A small helical surface crowded with charge poses a particular recognition problem. The target, a helix-turn-helix domain-containing protein from Clostridium, presents basic side chains beside an acidic one, with small hydrophobic patches and exposed loop backbone between them. A binder must answer each charge with its opposite, fill shallow spaces without clashing, and satisfy polar groups that would otherwise lose water for nothing. The binder here is an antibody Fv, made of a VH and a VL chain. All structures and all outcomes below are computed: effects on binding are inferred from modelled complexes and the apparent quality of their interfaces, not from measurement.

Target sequence: MDEGQVLKTTIHLRQYRELAGLSVYKLSNLTGISRQSIMKIEKGSQPTANMIMKLCIALNVTPNELLGWEEKLNGERRITGGNDN

Starting binder: VH: EVQLQESGPSLVKPSQTLSLTCSVTGDSITNGLWSWIRKFPGNKLEYMGYINYNGNTGYHPSLKSRISITRDTSKNQYYLQLNSVTTEDTATYYCASKNNAVWGAGTTVTVSS VL: DIVLTQSPATLSVTPGDSVSLSCRASQSIDDALHWYQQKSHESPRLLIKYADELESGIPSRFSGSGSGTDFTLSINSVETEDFGMYFCQQLYEDHWTFGGGTKLEIK

Computed backbone of the complex, before any changes:
Amino acid sequence: MDEGQVLKTTIHLRQYRELAGLSVYKLSNLTGISRQSIMKIEKGSQPTANMIMKLCIALNVTPNELLGWEEKLNGERRITGGNDN
Amino acid sequence: EVQLQESGPSLVKPSQTLSLTCSVTGDSITNGLWSWIRKFPGNKLEYMGYINYNGNTGYHPSLKSRISITRDTSKNQYYLQLNSVTTEDTATYYCASKNNAVWGAGTTVTVSS
Amino acid sequence: DIVLTQSPATLSVTPGDSVSLSCRASQSIDDALHWYQQKSHESPRLLIKYADELESGIPSRFSGSGSGTDFTLSINSVETEDFGMYFCQQLYEDHWTFGGGTKLEIK
Repeated sequence: MDEGQVLKTTIHLRQYRELAGLSVYKLSNLTGISRQSIMKIEKGSQPTANMIMKLCIALNVTPNELLGWEEKLNGERRITGGNDN
Repeated sequence: EVQLQESGPSLVKPSQTLSLTCSVTGDSITNGLWSWIRKFPGNKLEYMGYINYNGNTGYHPSLKSRISITRDTSKNQYYLQLNSVTTEDTATYYCASKNNAVWGAGTTVTVSS
Repeated sequence: DIVLTQSPATLSVTPGDSVSLSCRASQSIDDALHWYQQKSHESPRLLIKYADELESGIPSRFSGSGSGTDFTLSINSVETEDFGMYFCQQLYEDHWTFGGGTKLEIK
């Protein structure tokens, strides 16, 4: 809990929803997640694991893609570990 | 930085098909959602439709019977076809990307006999 | 169909004035409203996303507010480069419609 490495990050929900051509209204209908919850998640609220799974299924993306997890991890290693490329 | 440029005829006769090209530089068209928007005389804007990264399209309901948006990923271009035009289709046509944050310069098309 | 009604149609002001432009939706559209500026001989420019989110590169004198049916674009201390057309757009349904526009002109 106290590593100070918990990323306070907005997940890529708005990005992937917009790329899919979906309004919040349509994504809400596809996932059963309320429009208000989707709007809050896009503004930085943290979704539940169940919401993440529903969103990934509807958007046809992996949880890693939705969270940007691999990119954040690789960025941390490049900044701190320093591999030349 | 992404840049978009429209090209095509400036004059089209009624009942013909209007065909426009949007040329994209600075990003791959497989990485976004790509739109066509037009501005009529009198400053009224209309969102015509889009093609997204996986080739799916969405069209304004009033245009659905006459519009086609396609792409050629090898040329990094996407296209507008509007069939059976009338004088009411006279407008400036824009391509746009990034949720309409980036626009082309626009191309004016007049539909006249 | 969702109708967006912009008022006033024309707003005449002196540089330095603060102004508010209205966009009203015929039904609730949550926060799914964008604001655009178009100056003469230019392409439209996105100013505000989702009612109140200032687009990158847009001066902080622009701000947006509202939700549901009533939306406002505010310009604090209008500058000479701000004159032109302003449009709202809804993104709530399949077809994204624009308002009829407000012309901001010098008095």

Residues are numbered sequentially along each chain as shown, not by an antibody numbering scheme. On the target, R14, R17, E18, L19, A20, R35, M39 and K43 lie in helices, while G21, S23 and N60 lie in loops. In the starting model, VH faces mainly E18, L19 and G21, and VL faces the basic residues and Y25. Each trial changes the best design so far, which begins as the starting binder.

## Trial 1: VL Y92->F

This substitution in CDR-L3 removes one hydroxyl and is predicted to be strongly damaging, so the starting binder remains the best design so far. Before the change, Y92 packs against the target's Y25 and R35, and its backbone hydrogen-bonds to S23. The variant yields no reliable modelled pose, so its contacts cannot explain the result.

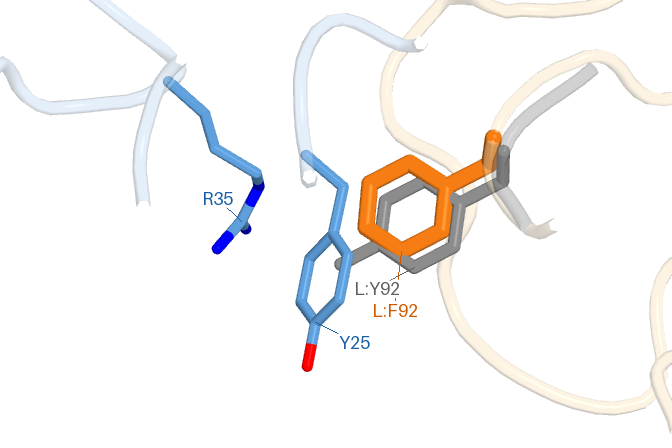
VL Y92->F laid onto the earlier design's pose, with the old side chain in gray, the new one in orange and target residues Y25 and R35 in blue. Each close-up shows one of several predicted models, with close polar atoms joined by dashes; the text goes by what most predictions agree on, which may be fewer bonds.

## Trial 2: VH G32->V

Placing a branched hydrophobic side chain in CDR-H1 is expected to reduce affinity severely, and the substitution is not kept. G32 has only marginal contact with the target's L19. With valine the model again gives no trustworthy pose. Added bulk may be the problem, but no contact shows it.

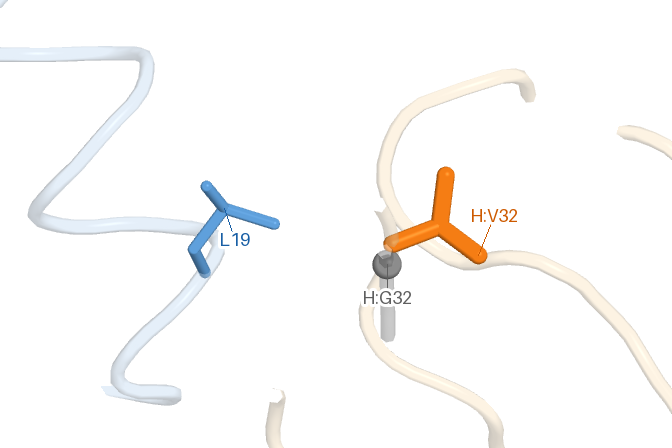
VH G32->V, shown with target residue L19.

## Trial 3: VL D31->N

Exchanging an acid for its neutral amide in CDR-L1 is predicted to be helpful, and the variant becomes the best design so far. D31 packs on the target's M39 and forms a salt bridge with K43; N31 keeps the packing but gives up the salt bridge. Elsewhere, VL E93 gains a backbone hydrogen bond to S23 and packing on Y25, while VL D94 no longer packs on K26. The gains around E93 may outweigh the lost charge pair, though the contacts do not settle why.

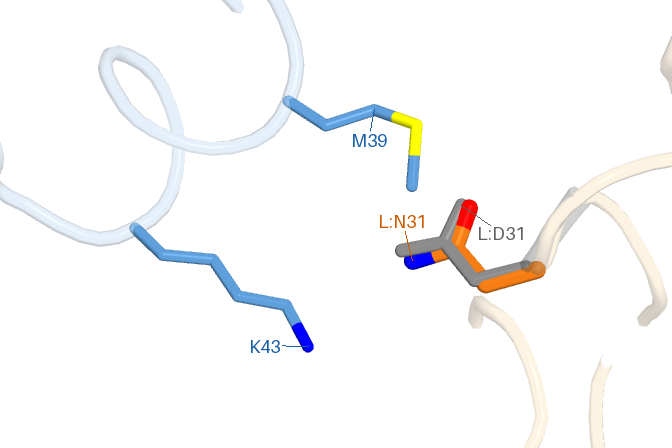
VL D31->N, shown with target residues M39 and K43.

## Trial 4: VH N54->R + VL Y92->F

Together, these substitutions in CDR-H2 and CDR-L3 are expected to enhance affinity, and both are carried forward. N54 has no steady contact, whereas R54 hydrogen-bonds to the backbone of the target's N60 and packs on that residue. F92 keeps the packing on Y25 and R35 and the backbone hydrogen bond to S23, but loses the hydrogen bond that Y92 makes to R35 in the preceding design. VH N52 also shifts its hydrogen bond from the backbone of L19 to that of A20. The new reach to N60 plausibly helps, but the pair is tested together, so neither substitution earns the credit alone.

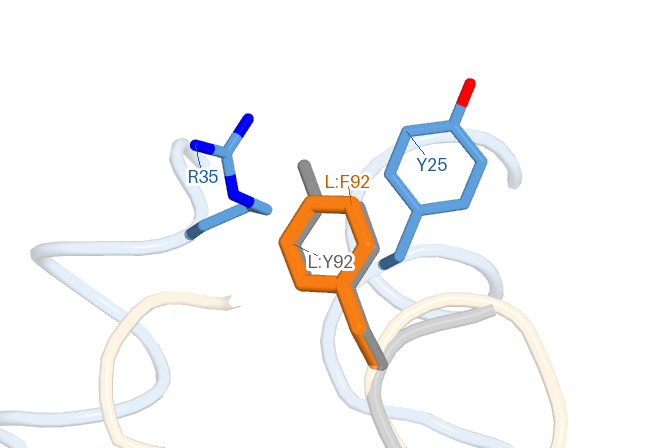
VL Y92->F, shown with target residues Y25 and R35.

## Trial 5: VL F92->Q

Replacing the aromatic ring in CDR-L3 with a polar amide is predicted to destabilize the complex, and F92 stays. Q92 retains the backbone hydrogen bond to the target's S23 and the packing on Y25, but not the packing on R35. On the VH side, L33 gains contact with L19, Y50 gains a hydrogen bond to the backbone of A20, and N52 returns to the backbone of L19. These do not compensate in the prediction, perhaps because glutamine lacks an aromatic face.

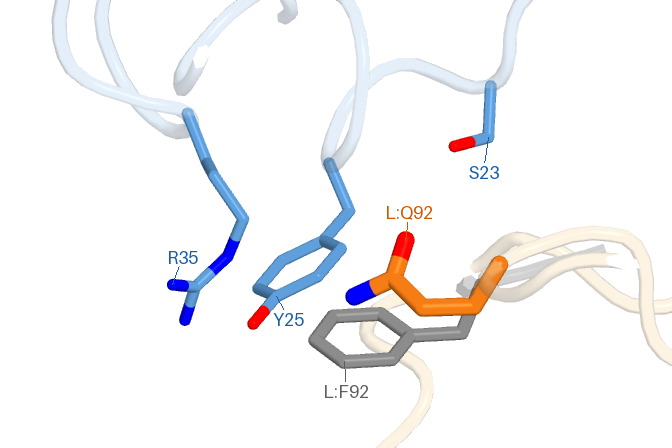
VL F92->Q, shown with target residues S23, Y25 and R35.

## Trial 6: VH Y50->S

Cutting this CDR-H2 tyrosine down to serine is predicted to be severely harmful, and the substitution is dropped. Y50 packs on the target's G21, while S50 has no steady contact. VH L33 now reaches G21 and VH Y53 reaches A20, but VL E93 loses its packing on Y25. The likely cause is size: serine is too small to replace the surface that tyrosine offers.

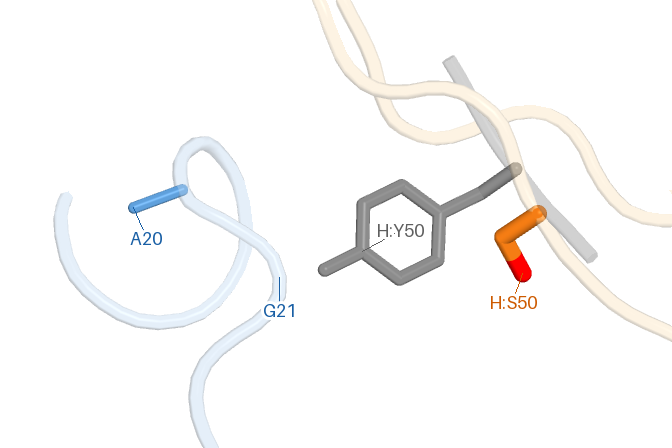
VH Y50->S, shown with target residues A20 and G21.

## Trial 7: VL Y50->F

In CDR-L2, loss of a single hydroxyl is predicted to be highly damaging, leaving the best design so far unchanged. Y50 packs on the target's R14 and hydrogen-bonds to R17 and E18. Phenylalanine cannot make side-chain hydrogen bonds, which probably matters beside these charged partners. The variant's pose is too uncertain to show what replaces them.

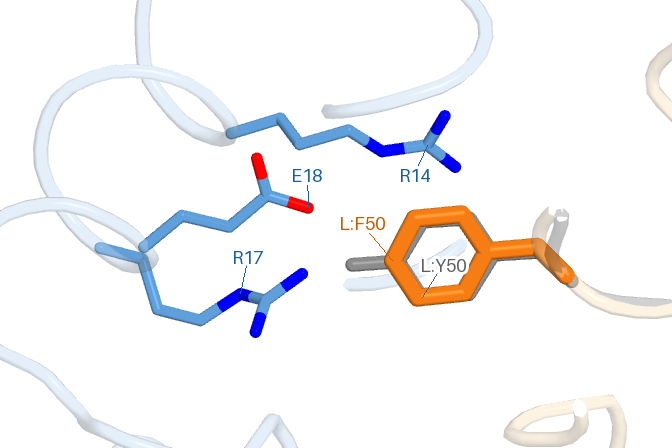
VL Y50->F laid onto the earlier design's pose, shown with target residues R14, R17 and E18.

## Trial 8: VH G32->N

Asparagine at this CDR-H1 position is predicted to stabilize the complex, and it joins the best design so far. Direct contact hardly changes, since N32, like G32, only grazes the target's L19. Nearby, VH L33 gains packing on L19, and VH N52 and Y53 gain packing on A20; VH N99 stops packing on E18 but keeps its hydrogen bond there. The benefit therefore appears indirect, and the contacts do not reveal how asparagine brings it about.

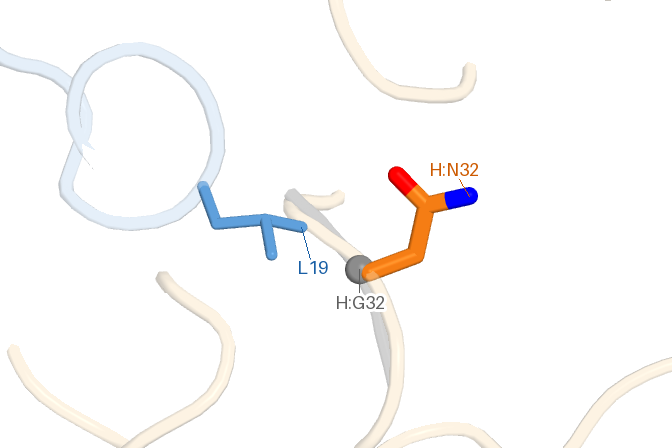
VH G32->N, shown with target residue L19.

## Trial 9: VH L33->S

Swapping this CDR-H1 leucine for a small polar residue is expected to reduce affinity greatly, and leucine is retained. S33 still touches the target's L19, as L33 does, but offers less hydrophobic surface. The wider change involves VH K98, which loses its salt bridge with E18 and its packing on E18 and L19, and packs on G21 instead. Reduced hydrophobic cover on L19 is a reasonable inference.

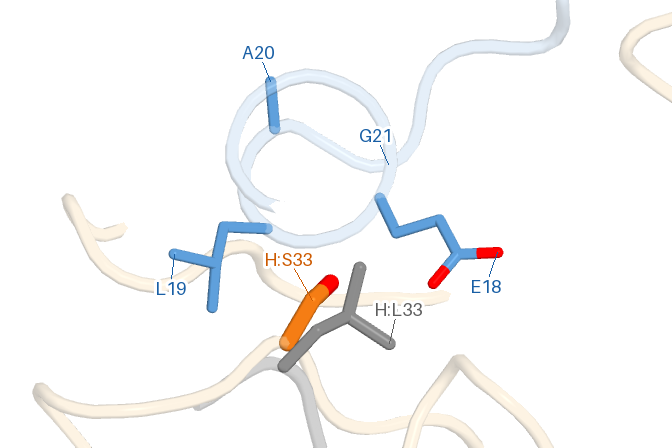
VH L33->S, shown with target residues E18, L19, A20 and G21.

## Trial 10: VH K98->H + VL L91->S

This pair, in CDR-H3 and CDR-L3, is predicted to be harmful and is not adopted. K98 packs on the target's E18 and L19 and forms a salt bridge with E18; H98 keeps the packing without the salt bridge. At VL 91, leucine and serine alike make only slight contact with S23. VL D94 gains a hydrogen bond to S23, while VL E93 loses Y25. The missing charge pair is a plausible cost, but the two substitutions cannot be separated.

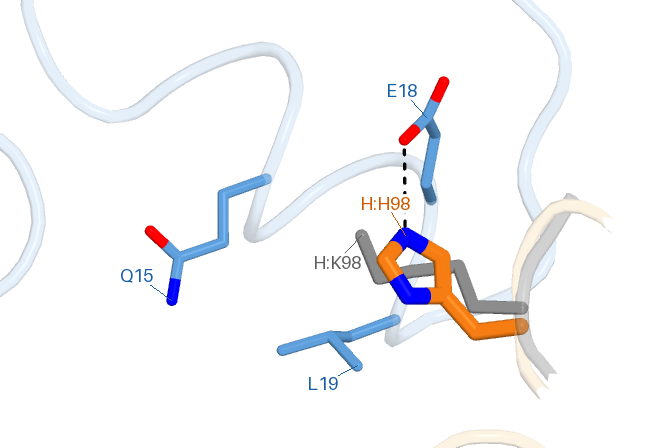
VH K98->H, shown with target residues Q15, E18 and L19.

## Trial 11: VL H95->S

For this CDR-L3 substitution the prediction is essentially neutral: serine is tolerated, but brings no gain and is not carried forward. Neither H95 nor S95 has a steady contact with the target, which fits the lack of effect.

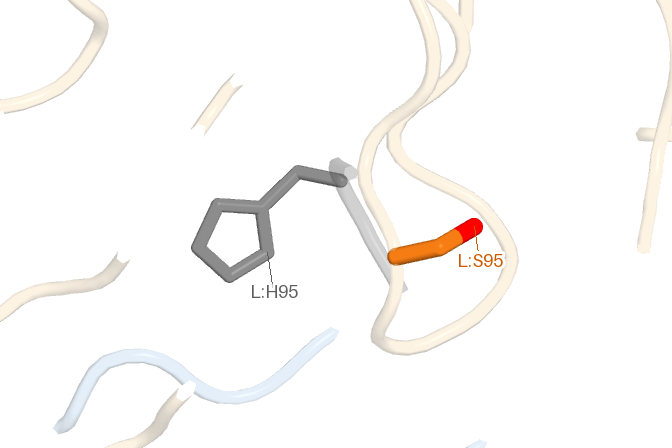
VL H95->S, with the old binder laid onto the new pose and no target residue close enough to draw.

## Trial 12: VH K98->H + VH N99->Q

Changing these CDR-H3 neighbors together is predicted to be damaging, and both original residues stay. H98 packs on the target's E18 but loses L19 and the salt bridge. Q99 preserves the hydrogen bond to E18 that N99 makes and adds packing there. Contacts from VH Y53 to A20 and VL E93 to Y25 also disappear. Loss of lysine's positive charge beside E18 may again contribute, though the share of each substitution is unknown.

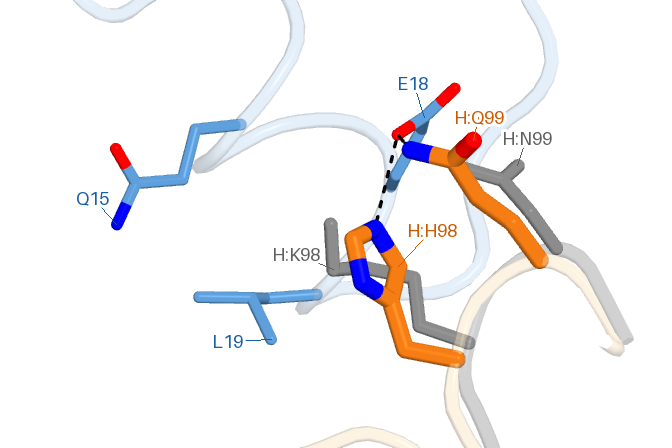
VH K98->H + VH N99->Q, shown with target residues Q15, E18 and L19.

## Trial 13: VH N99->S

Serine alone at this CDR-H3 position is expected to reduce affinity, so N99 remains. The hydrogen bond from N99 to the target's E18 vanishes, and S99 finds no steady contact. VH K98 also loses its salt bridge with E18 and its packing on E18 and L19. The shorter side chain probably cannot hold the same interaction.

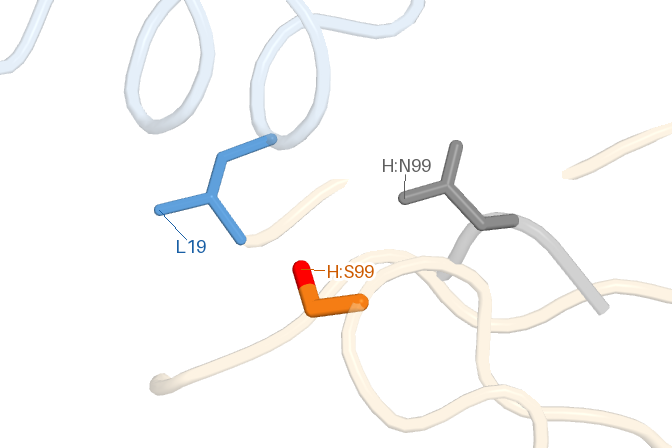
VH N99->S, with the old binder laid onto the new pose and target residue L19 drawn.

## Trial 14: VH R54->Y

An aromatic residue in place of this CDR-H2 arginine is predicted to be disadvantageous, and R54 stays. Y54 still packs on the target's N60 and hydrogen-bonds to its backbone, adding the backbone of L59. VH N99 gains packing on E18, but VH K98 loses its salt bridge there. Local contacts alone thus fail to explain the decline; the lost charge pair may.

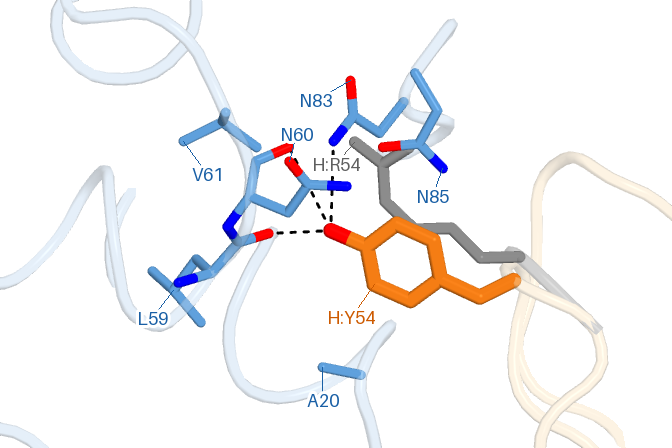
VH R54->Y, shown with target residues A20, L59, N60, V61, N83 and N85.

## Trial 15: VL N31->I

A hydrophobic side chain here in CDR-L1 is predicted to destabilize the complex, and N31 is kept. I31 still packs on the target's M39, and VL D52 gains a salt bridge with K43, but VL E93 loses its packing on Y25. Taken with the earlier aspartate, the result suggests that a neutral, polar side chain suits this spot best.

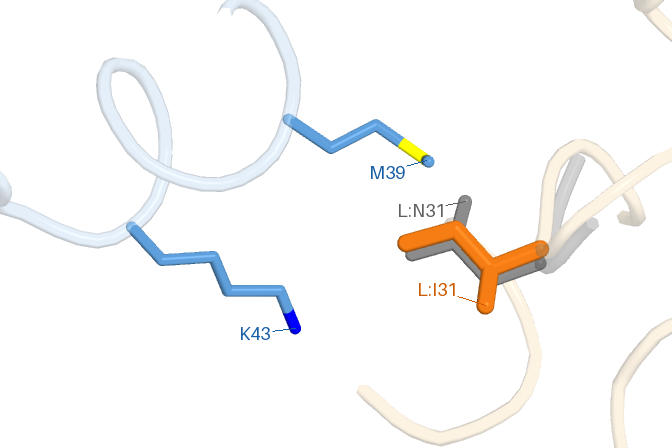
VL N31->I, shown with target residues M39 and K43.

## Trial 16: VH L33->I + VH Y50->I

This double substitution in CDR-H1 and CDR-H2 is predicted to be severely damaging, and neither part is retained. I33 still packs on the target's L19 and I50 on G21, as their predecessors do. What goes missing is VH Y53's packing on A20, and VH K98's packing and salt bridge with E18. Loss of the aromatic ring at VH 50 may contribute, but the pair leaves the cause unassigned.

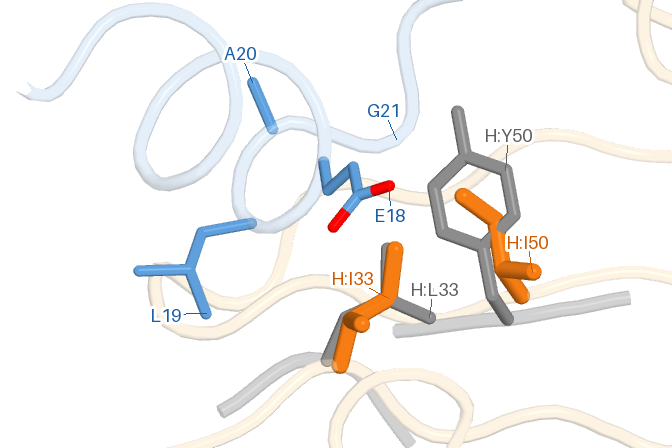
VH L33->I + VH Y50->I, shown with target residues E18, L19, A20 and G21.

## Trial 17: VL D30->E

Lengthening this CDR-L1 acid by one carbon is expected to reduce affinity sharply, and D30 stays. Both acids form a salt bridge with the target's R35. E30 packs on R35 but gives up D30's packing on M39. Charge is unchanged, so side-chain length is the likely source of the penalty.

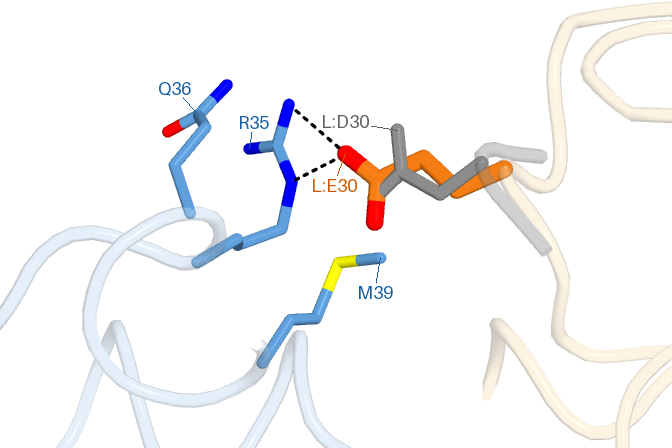
VL D30->E, shown with target residues R35, Q36 and M39.

## The final design and what the target wants

The overall best design carries VH G32->N, VH N54->R, VL D31->N and VL Y92->F, and is predicted to bind far better than the starting binder.

Final binder: VH: EVQLQESGPSLVKPSQTLSLTCSVTGDSITNNLWSWIRKFPGNKLEYMGYINYRGNTGYHPSLKSRISITRDTSKNQYYLQLNSVTTEDTATYYCASKNNAVWGAGTTVTVSS VL: DIVLTQSPATLSVTPGDSVSLSCRASQSIDNALHWYQQKSHESPRLLIKYADELESGIPSRFSGSGSGTDFTLSINSVETEDFGMYFCQQLFEDHWTFGGGTKLEIK

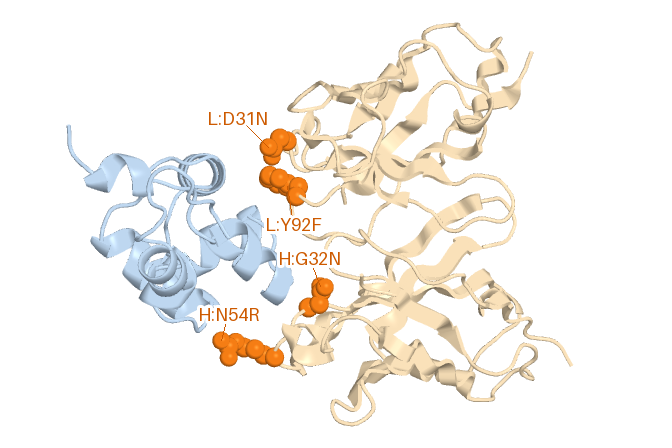
The whole final complex, with the target in pale blue, the binder in pale orange and the side chains that differ from the start as orange spheres.

For VH, the predictions favor leucine at 33 to cover the target's L19, and a large aromatic residue at 50 against G21. Asparagine at 99 supports the hydrogen bond to E18, and serine is a poor substitute. Lysine at 98 adds a salt bridge to E18; histidine appears only in unfavorable pairs, so its own cost is uncertain. Arginine is preferred to tyrosine at 54, near N60, although its original gain is shared with VL Y92->F. At 32, asparagine is favored and valine is best avoided.

For VL, the predictions favor tyrosine at 50, with its hydroxyl, beside R14, R17 and E18. Aspartate at 30 suits R35 and M39 better than the longer glutamate. Position 31, against M39, favors neutral, polar asparagine over either a charged or a greasy side chain. Phenylalanine at 92 is preferred to glutamine against Y25 and R35, but its advantage over tyrosine is unproven: alone in the starting binder it is predicted to be damaging, and it enters the best design only alongside VH N54->R. Position 95 tolerates change because it lies away from the contacts.

The broad lesson is to match charge and shape together. The predictions favor keeping the acid that meets R35 and the base that meets E18, preserving aromatic and hydrophobic cover where it already fits, and avoiding shortened side chains at the central contacts. Keeping a contact is not enough by itself, since several variants do so and are still predicted to bind less well.